Tuning a minibinder against a Micromonospora protein

The target, a DNA polymerase ligase N-terminal domain-containing protein from Micromonospora: MAPAFVLHDHRKPRPHFDLRLEEDGVLRSWAVPRGLPDNPGDNRLAIAVPDHDLDHLTYEDVDKSIADIGTWEEHDRTDRRMLFTLHGRTGSRRYALIRTGEGWLLHLTKQQPPDDLEASP

The starting binder, 92 residues long: MSLKDLSFKNVEKIVDKEKPEYKVKKEGNKLIIEITFKLKSGGEIKFRRVFEGPKEELKEIGGDKSKFKKQNVENAFEAIAYKLEAEVEKNQ

Computed backbone of the complex, before any changes:
């Protein structure tokens, strides 16, 4: 099974999103205050937060709802950078998540994986 | 002001957003930014970020310099606001 991801829409402490990627039996998690980038060249702040248990994939409450859910696919990885595709409810998008010191950057790439025939040209 | 009242507007009351000093430096395959905000009470806050990766990816990230500057200033403010509001949530 391809590993899962969830994007939570979370209201506390203020409205933001949490991106969670299944890996090694946990959900690697980042707060993404403005959500995923919409256009290539948009760069969003990401803040690493503690891992969550896998039960959190489908978790919801009055302050937290699922904005997107699906699978994810890693393409390249170093200690400071991961290139990956999210296969969500409305389609697939490829991102780079880049450590920038104390924080991270979430970048929507212009180039899509060549093996993903459903990706827009 | 309580921690629960913090927001972008509250950060803007503490930090002079209008004229941050903004520096960009290229060192090989690194793009280094530094933003200096003046405090309205005196003093400074510095933010430093390092972007390292393939050349084409760095061009995608920082090729529009005006947009890149705007995004980095906004991200710096977002980081301050998020950290302060996260501390309030922990104490619940």
């Amino acid at each position: 099974m391809a590993p899962a991801f969830v994007l939570h829409d979370h209201r506390k402490p203020r409205p933001h999103f949490d991106l969670r990627l299944e890996e090694d039996g946990v959900l690697r998690s980042w707060a993404v205050p403005r959500g995923l980038p919409d256009n290539p060249g948009d760069n969003r702040l990401a803040i690493a937060v503690p891992d969550h248990d896998l039960d959190h994939l489908t978790y919801e409450d009055v302050d937290k709802s699922i904005a997107d859910i699906g699978t994810w696919e890693e393409h390249d990885r170093t200690d400071r950078r991961m290139l990956f595709t999210l296969h969500g409810r409305t389609g697939s998008r490829r991102y780079a998540l880049i450590r920038t010191g104390e924080g991270w950057l979430l970048h929507l790439t212009k180039q899509q994986p060549p093996d993903d025939l459903e990706a827009s040209p | 002001m309580s921690l629960k009242d913090l927001s972008f507007k509250n950060v803007e009351k503490i930090v002079d957003k209008e004229k941050p000093e903004y520096k960009v430096k290229k060192e090989g395959n690194k793009l280094i930014i530094e933003i200096t905000f003046k405090l309205k009470s005196g003093g400074e806050i510095k933010f430093r970020r390092v972007f390292e990766g393939p050349k084409e990816e760095l061009k995608e990230i920082g090729g529009d310099k005006s947009k890149f500057k705007k995004q980095n200033v906004e991200n710096a403010f977002e980081a301050i606001a998020y950290k302060l509001e996260a501390e309030v949530e922990k104490n619940q």

The site combines target strands, which carry hydrophobic residues such as L45, I47, I98 and L105, with loops bearing R14, R34, R80 and K110. The binder meets it mainly through its third strand and its second and third helices. All structures and binding changes here are computed, with none measured in the lab. Every mutation is in the binder, and each variant is built on and compared with the best design so far.

Variant 1. Is any binding benefit expected from Q71L+N75F+E89W? Prediction: none, the set is a liability. In helix 3, L71 still touches target N43 but gives up glutamine's hydrogen bonds to it and to the G41 backbone. F75 spreads from target L45 onto N43, R44 and L105, while W89 leaves target P13 for H16 and A31. Binder E78 also loses its salt bridge to target R14. The added packing may not repay the lost polar contacts, though no single mutation can be blamed.

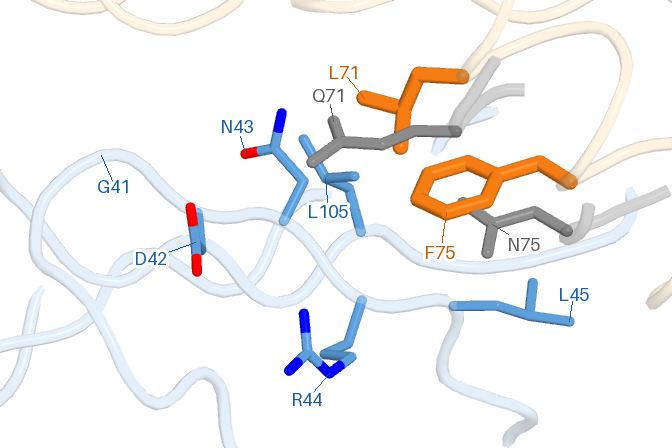
N75F and Q71L near target G41, N43, L45 and L105, with old side chains in gray, new ones in orange and target residues in blue. The close-ups each come from a single predicted structure, whose polar contacts are dashed; a bond that most other predictions lack is treated as absent in the text.

Variant 2. How does predicted affinity change with K59E? Prediction: it holds steady. Neither lysine nor glutamate at this helix 2 position keeps contact with the target, which probably explains why reversing the charge matters so little.

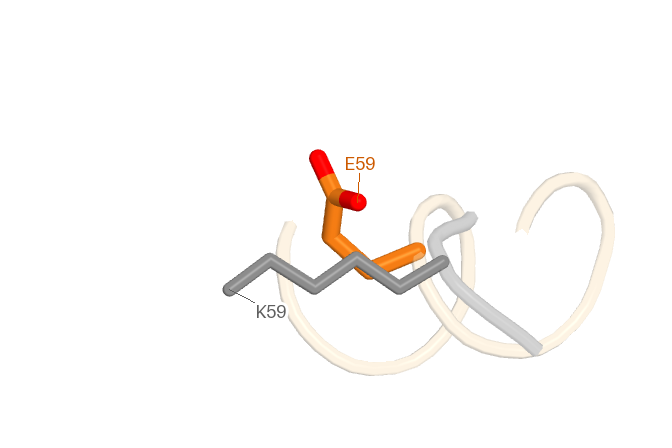
K59E, with no target residue near enough to draw.

Variant 3. Is E85Q expected to enhance or reduce affinity? Prediction: neither. In helix 3, E85 rests against target P13 and R14 and forms a salt bridge with the arginine. Neutral glutamine keeps only the P13 contact, so that bridge appears dispensable.

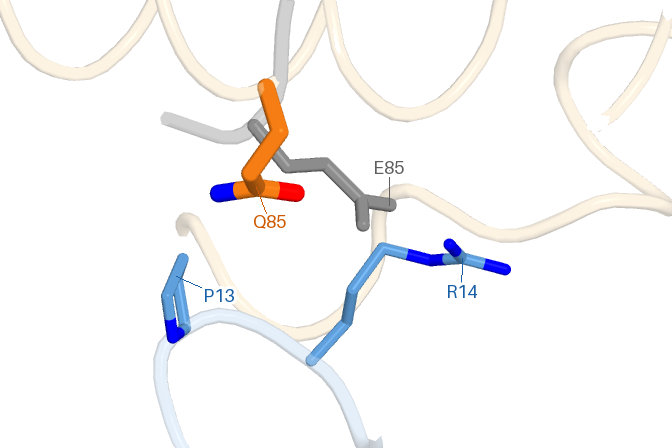
E85Q beside target P13 and R14.

Variant 4. Would E60S loosen the binder's modelled grip? Prediction: yes, greatly. From helix 2, E60 hydrogen-bonds to target H107 and the K110 backbone, and lies against K110. With serine, no reliable binding arrangement emerges. A short, uncharged side chain probably cannot replace the carboxylate.

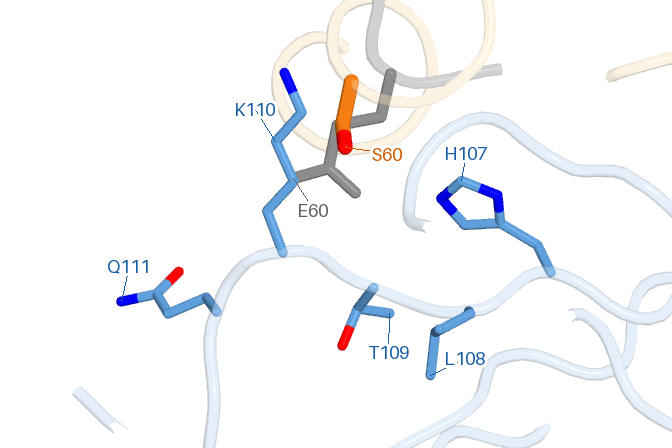
E60S laid onto the earlier design's pose, near target H107, T109 and K110.

Variant 5. What consequence does E57D+I61L+E78D have for predicted binding? Prediction: it weakens. In helix 2, D57 keeps the salt bridge to target R81, while L61 adds target I98 to its L105 and H107 contacts but loses a backbone hydrogen bond to N43. In helix 3, D78 switches its salt bridge from target R14 to R34, and binder E74 loses its own bridge to R34. Either lost bond could contribute.

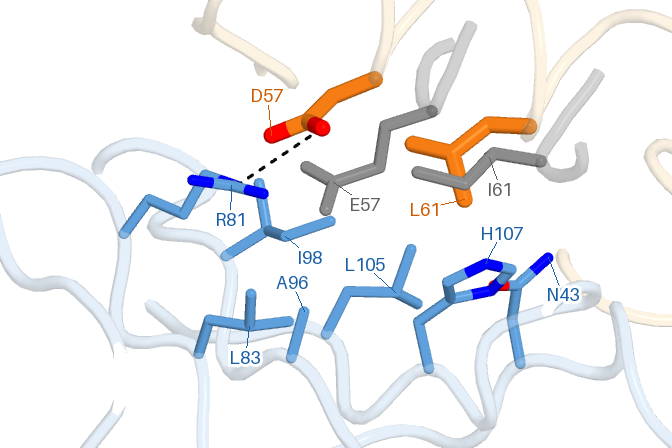
I61L and E57D near target N43, R81, I98, L105 and H107.

Variant 6. Does E60Y offer any predicted benefit? Prediction: none, it is a severe liability. The bonds to target H107 and K110 give way to a complex that cannot be placed with confidence. Both a small hydroxyl side chain and a large one fare badly here, suggesting that the acidic group matters.

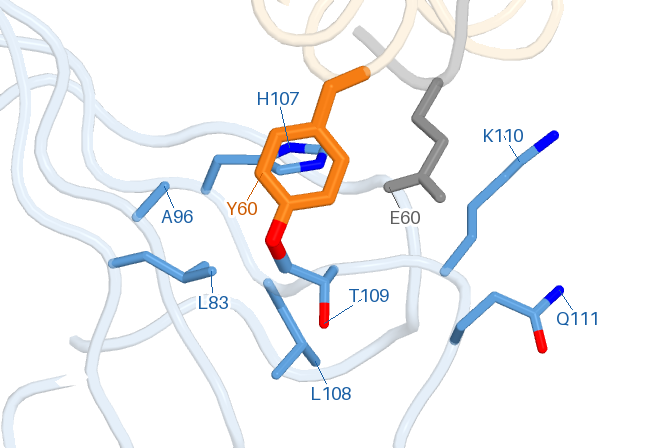
E60Y near target H107, T109 and K110.

Variant 7. What happens to predicted affinity with E78D alone? Prediction: it stays about level. The shorter acid trades a salt bridge with target R14 for one with R34, apparently an even exchange. By itself, then, this mutation does not account for the decline in variant 5.

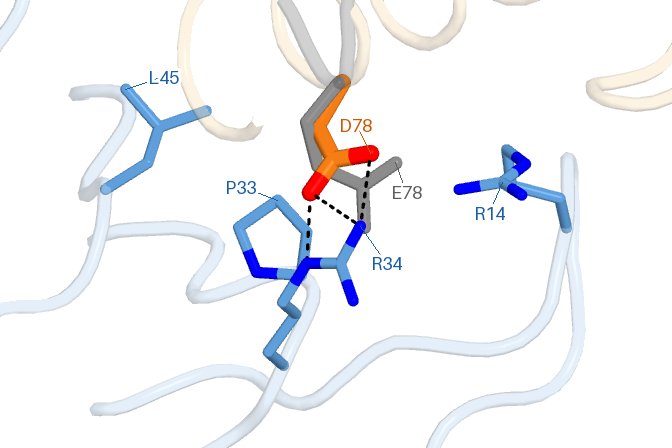
E78D near target R14, P33 and R34.

Variant 8. Is K59E+Q71E+A86E expected to enhance or reduce affinity? Prediction: it enhances it, and this becomes the best design so far. Positions 59 and 86 make no lasting target contact before or after. E71 drops the bond to target G41 but hydrogen-bonds to both the side chain and backbone of N43, despite the nearby negative charge of D42. Binder K67 settles against target D42, and binder E78 lets go of target R14. A closer fit at N43 may help, as may extra negative charge facing an arginine-rich site, but the credit belongs to the set.

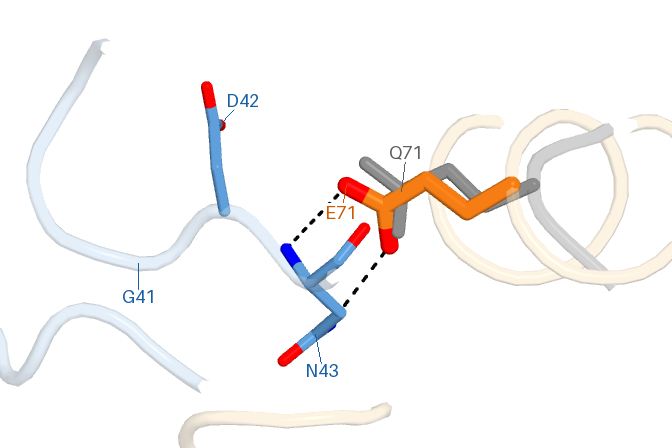
Q71E beside target G41, D42 and N43.

Variant 9. Would F8M cost the binder any of its modelled grip? Prediction: no, the grip stays about the same. The helix 1 phenylalanine only grazes target R14. Flexible methionine lies more fully against it, and binder K83 gains a salt bridge to target E102, yet neither brings a clear benefit.

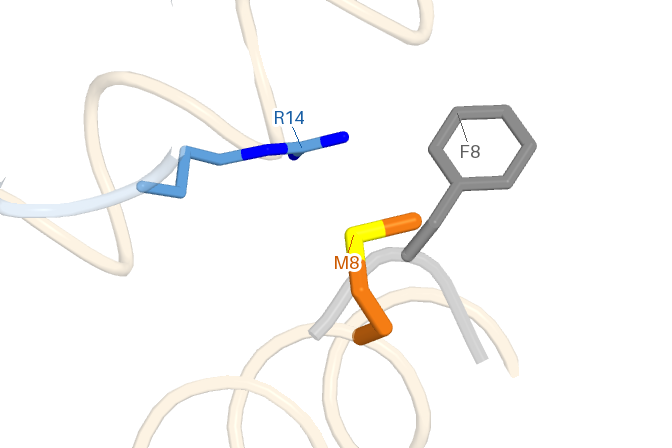
F8M near target R14, with the old binder laid onto the new pose.

Variant 10. What does L6I+E60Q+E78A do to predicted binding? Prediction: it becomes far weaker, with no dependable pose. Loop residue L6 has no steady target contact to lose, whereas E60 bonds to target H107 and K110, and E78 by now pairs with target R34. Losing the charge at 60 fits the earlier results there, but two acids disappear together and their effects cannot be separated.

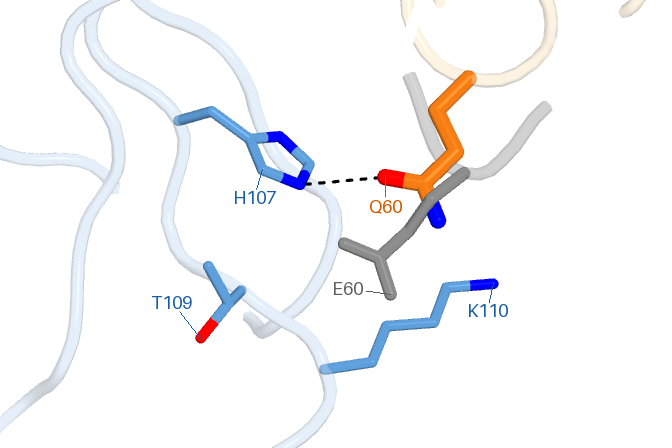
E60Q near target H107, T109 and K110.

Variant 11. Is there a predicted benefit from E74W? Prediction: no, it does substantial harm. This helix 3 glutamate forms a salt bridge with target R34. Tryptophan merely lies against the arginine, and a new hydrogen bond to it from binder N75 does not make up the difference. R34 seems to need a negative partner at this position.

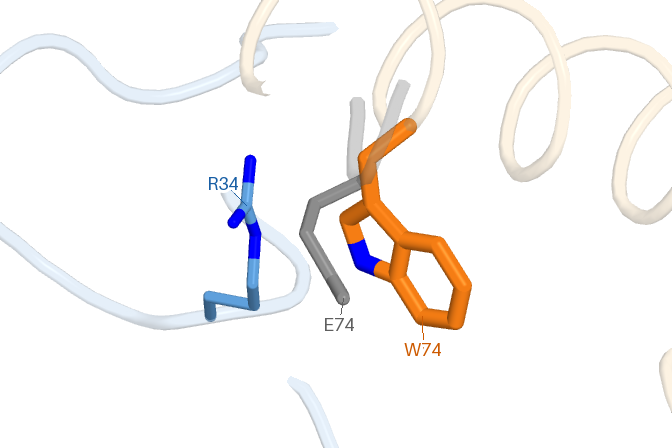
E74W beside target R34.

Variant 12. How does predicted affinity respond to K67H? Prediction: it falls. In helix 3, K67 forms a salt bridge with target D42 and hydrogen-bonds to the G41 backbone. Histidine, shorter and mostly uncharged, manages only a hydrogen bond to D42, probably a poorer substitute.

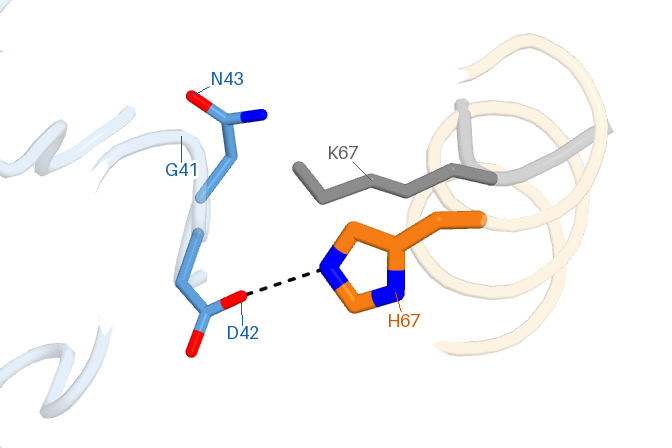
K67H near target G41, D42 and N43.

Variant 13. Should K67R be expected to enhance or reduce affinity? Prediction: it reduces it. Arginine keeps the positive charge and the bond to target G41, but loses the bridge to D42. Binder I61 also loses its backbone bond to target N43. Together with the histidine result, this suggests that the charge must be placed just as lysine places it.

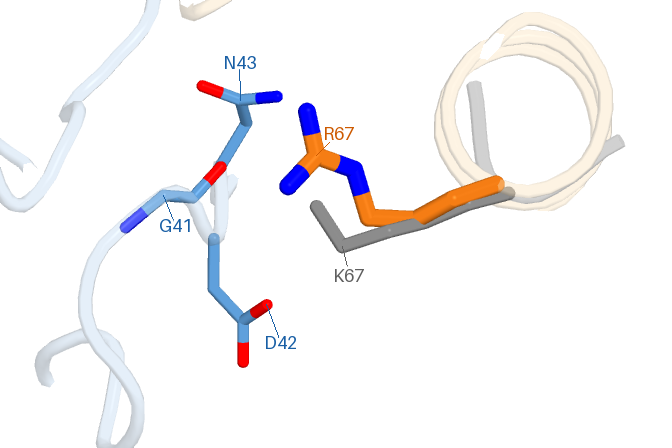
K67R near target G41, D42 and N43.

Variant 14. Would the modelled grip slip with N72Q? Prediction: no, it tightens, giving a new best design so far. The helix 3 asparagine has no regular target contact, and the longer glutamine just brushes target L105. Elsewhere, binder F8 settles on target R14 and binder E60 on target T109. These small changes do not clearly explain the gain.

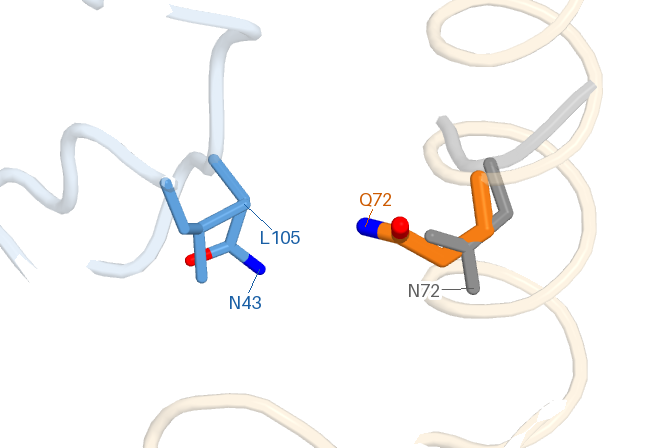
N72Q near target N43 and L105.

Variant 15. What consequence does R48M have for predicted binding? Prediction: essentially none. Both side chains at this strand 3 position only skim target T100, so removing the charge probably disturbs little.

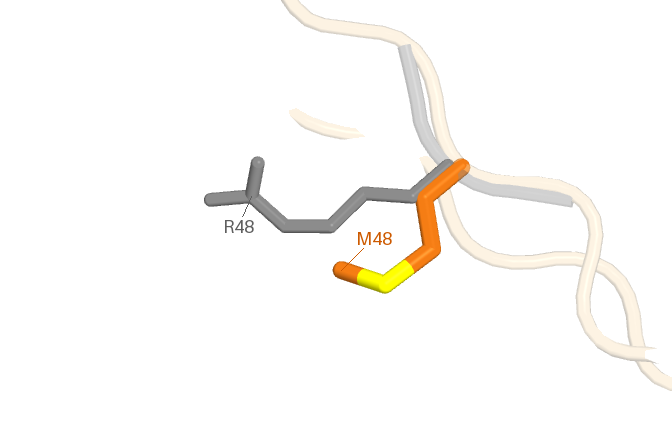
R48M, with no target residue in drawing range.

Variant 16. Does G53L bring any predicted benefit? Prediction: yes, and it becomes the best design so far. The glycine, in the loop after strand 3, makes no sustained target contact. Leucine nestles against target R81 and I98, and binder I61 shifts from target L105 to I98. Although binder E57 and E60 lose a little packing, covering this hydrophobic spot plausibly outweighs it.

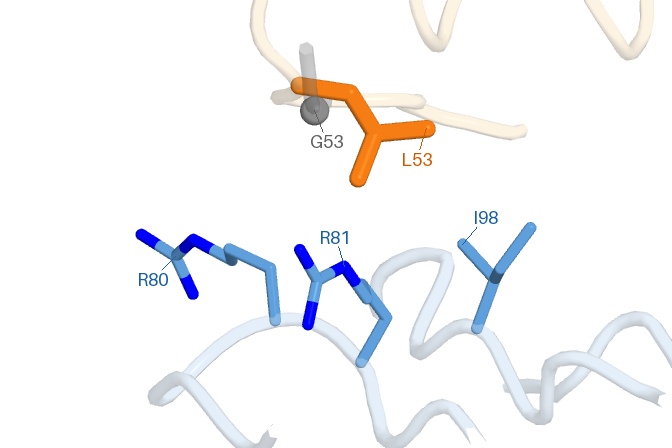
G53L near target R80, R81 and I98.

Variant 17. Which way does predicted affinity move with E78W? Prediction: it holds steady. Tryptophan gives up the salt bridge to target R34 and rests on P33 and R34 instead. The same swap is costly at binder position 74, so these two glutamates appear unequal in importance despite sharing a partner.

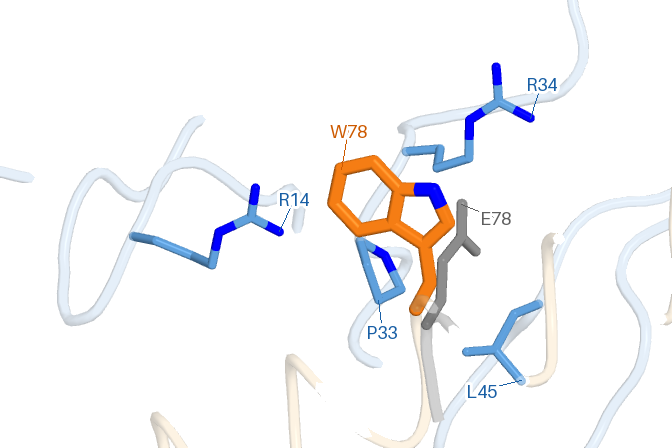
E78W near target R14, P33 and R34.

Variant 18. Is R49F+F51D+E60K expected to be enhancing or reducing? Prediction: strongly reducing, and the binder shifts position. In strand 3, F49 moves from target T100 to E102, and D51 loses phenylalanine's contact with target L105. K60 abandons target H107 and K110 and ends up near the like-charged R81. Binder V50 loses its backbone bond to target T100, which binder E52 takes over, and binder L53 leaves its patch. Both the reversed charge and the lost aromatic ring are plausible causes.

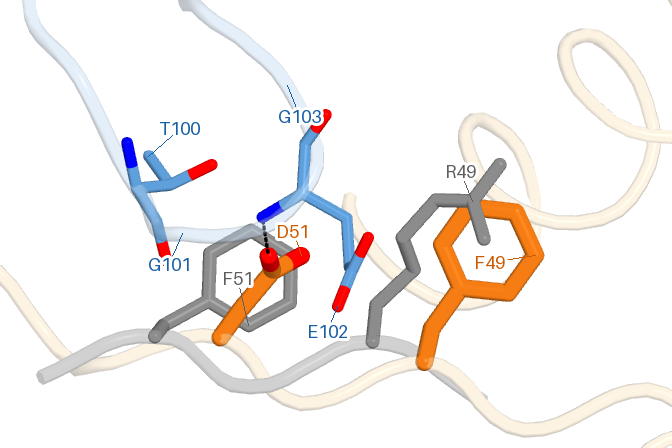
F51D and R49F near target T100, G101 and E102, with the old binder laid onto the new pose.

Variant 19. Would the binder lose modelled grip with E60D? Prediction: no, it holds about as well. Aspartate preserves the hydrogen bonds to target H107 and the K110 backbone. Every non-acidic replacement tried here, alone or in combination, fares far worse, so the carboxylate seems to matter more than the length.

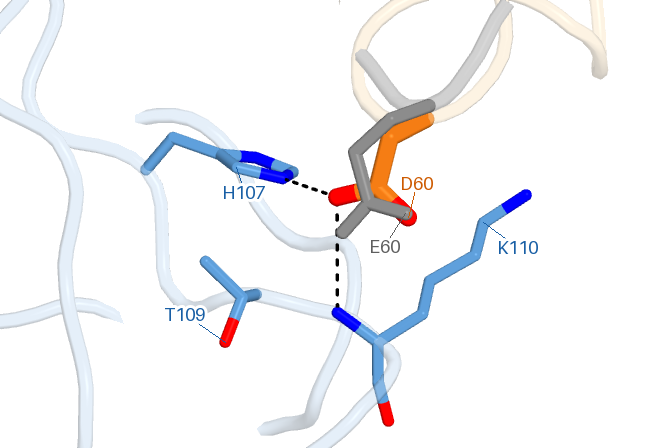
E60D near target H107, T109 and K110.

The best design overall is variant 16, which carries G53L+K59E+Q71E+N72Q+A86E. Its interface is modelled with confidence, and it is predicted to bind far better than the start.

Its sequence: MSLKDLSFKNVEKIVDKEKPEYKVKKEGNKLIIEITFKLKSGGEIKFRRVFELPKEELEEIGGDKSKFKKEQVENAFEAIAYKLEEEVEKNQ

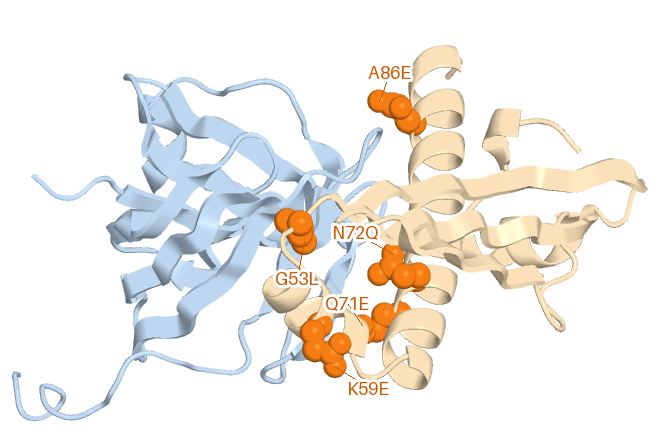
The whole final complex, with the target in pale blue, the binder in pale orange and side chains that differ from the start as orange spheres.

The predictions favor a binder with three well-placed charges: glutamate or aspartate at 60 for target H107 and the K110 backbone, glutamate at 74 for target R34, and lysine at 67 for target G41 and D42. They also favor leucine at binder position 53 against target R81 and I98, and glutamine at 72 for less clear reasons. Glutamate at 71, facing target N43, is supported only as part of a set.

Around these, the modelled interface keeps a backbone bond from binder V50 to target T100, salt bridges from binder E52 and E57 to target R80 and R81, and hydrophobic contacts from binder F51, I61 and Y82. Binder positions 8, 48, 59, 78 and 85 tolerate the single mutations tried. The predictions argue against removing the acid at 60, replacing lysine 67 even with arginine, or trading the salt bridge at 74 for aromatic bulk.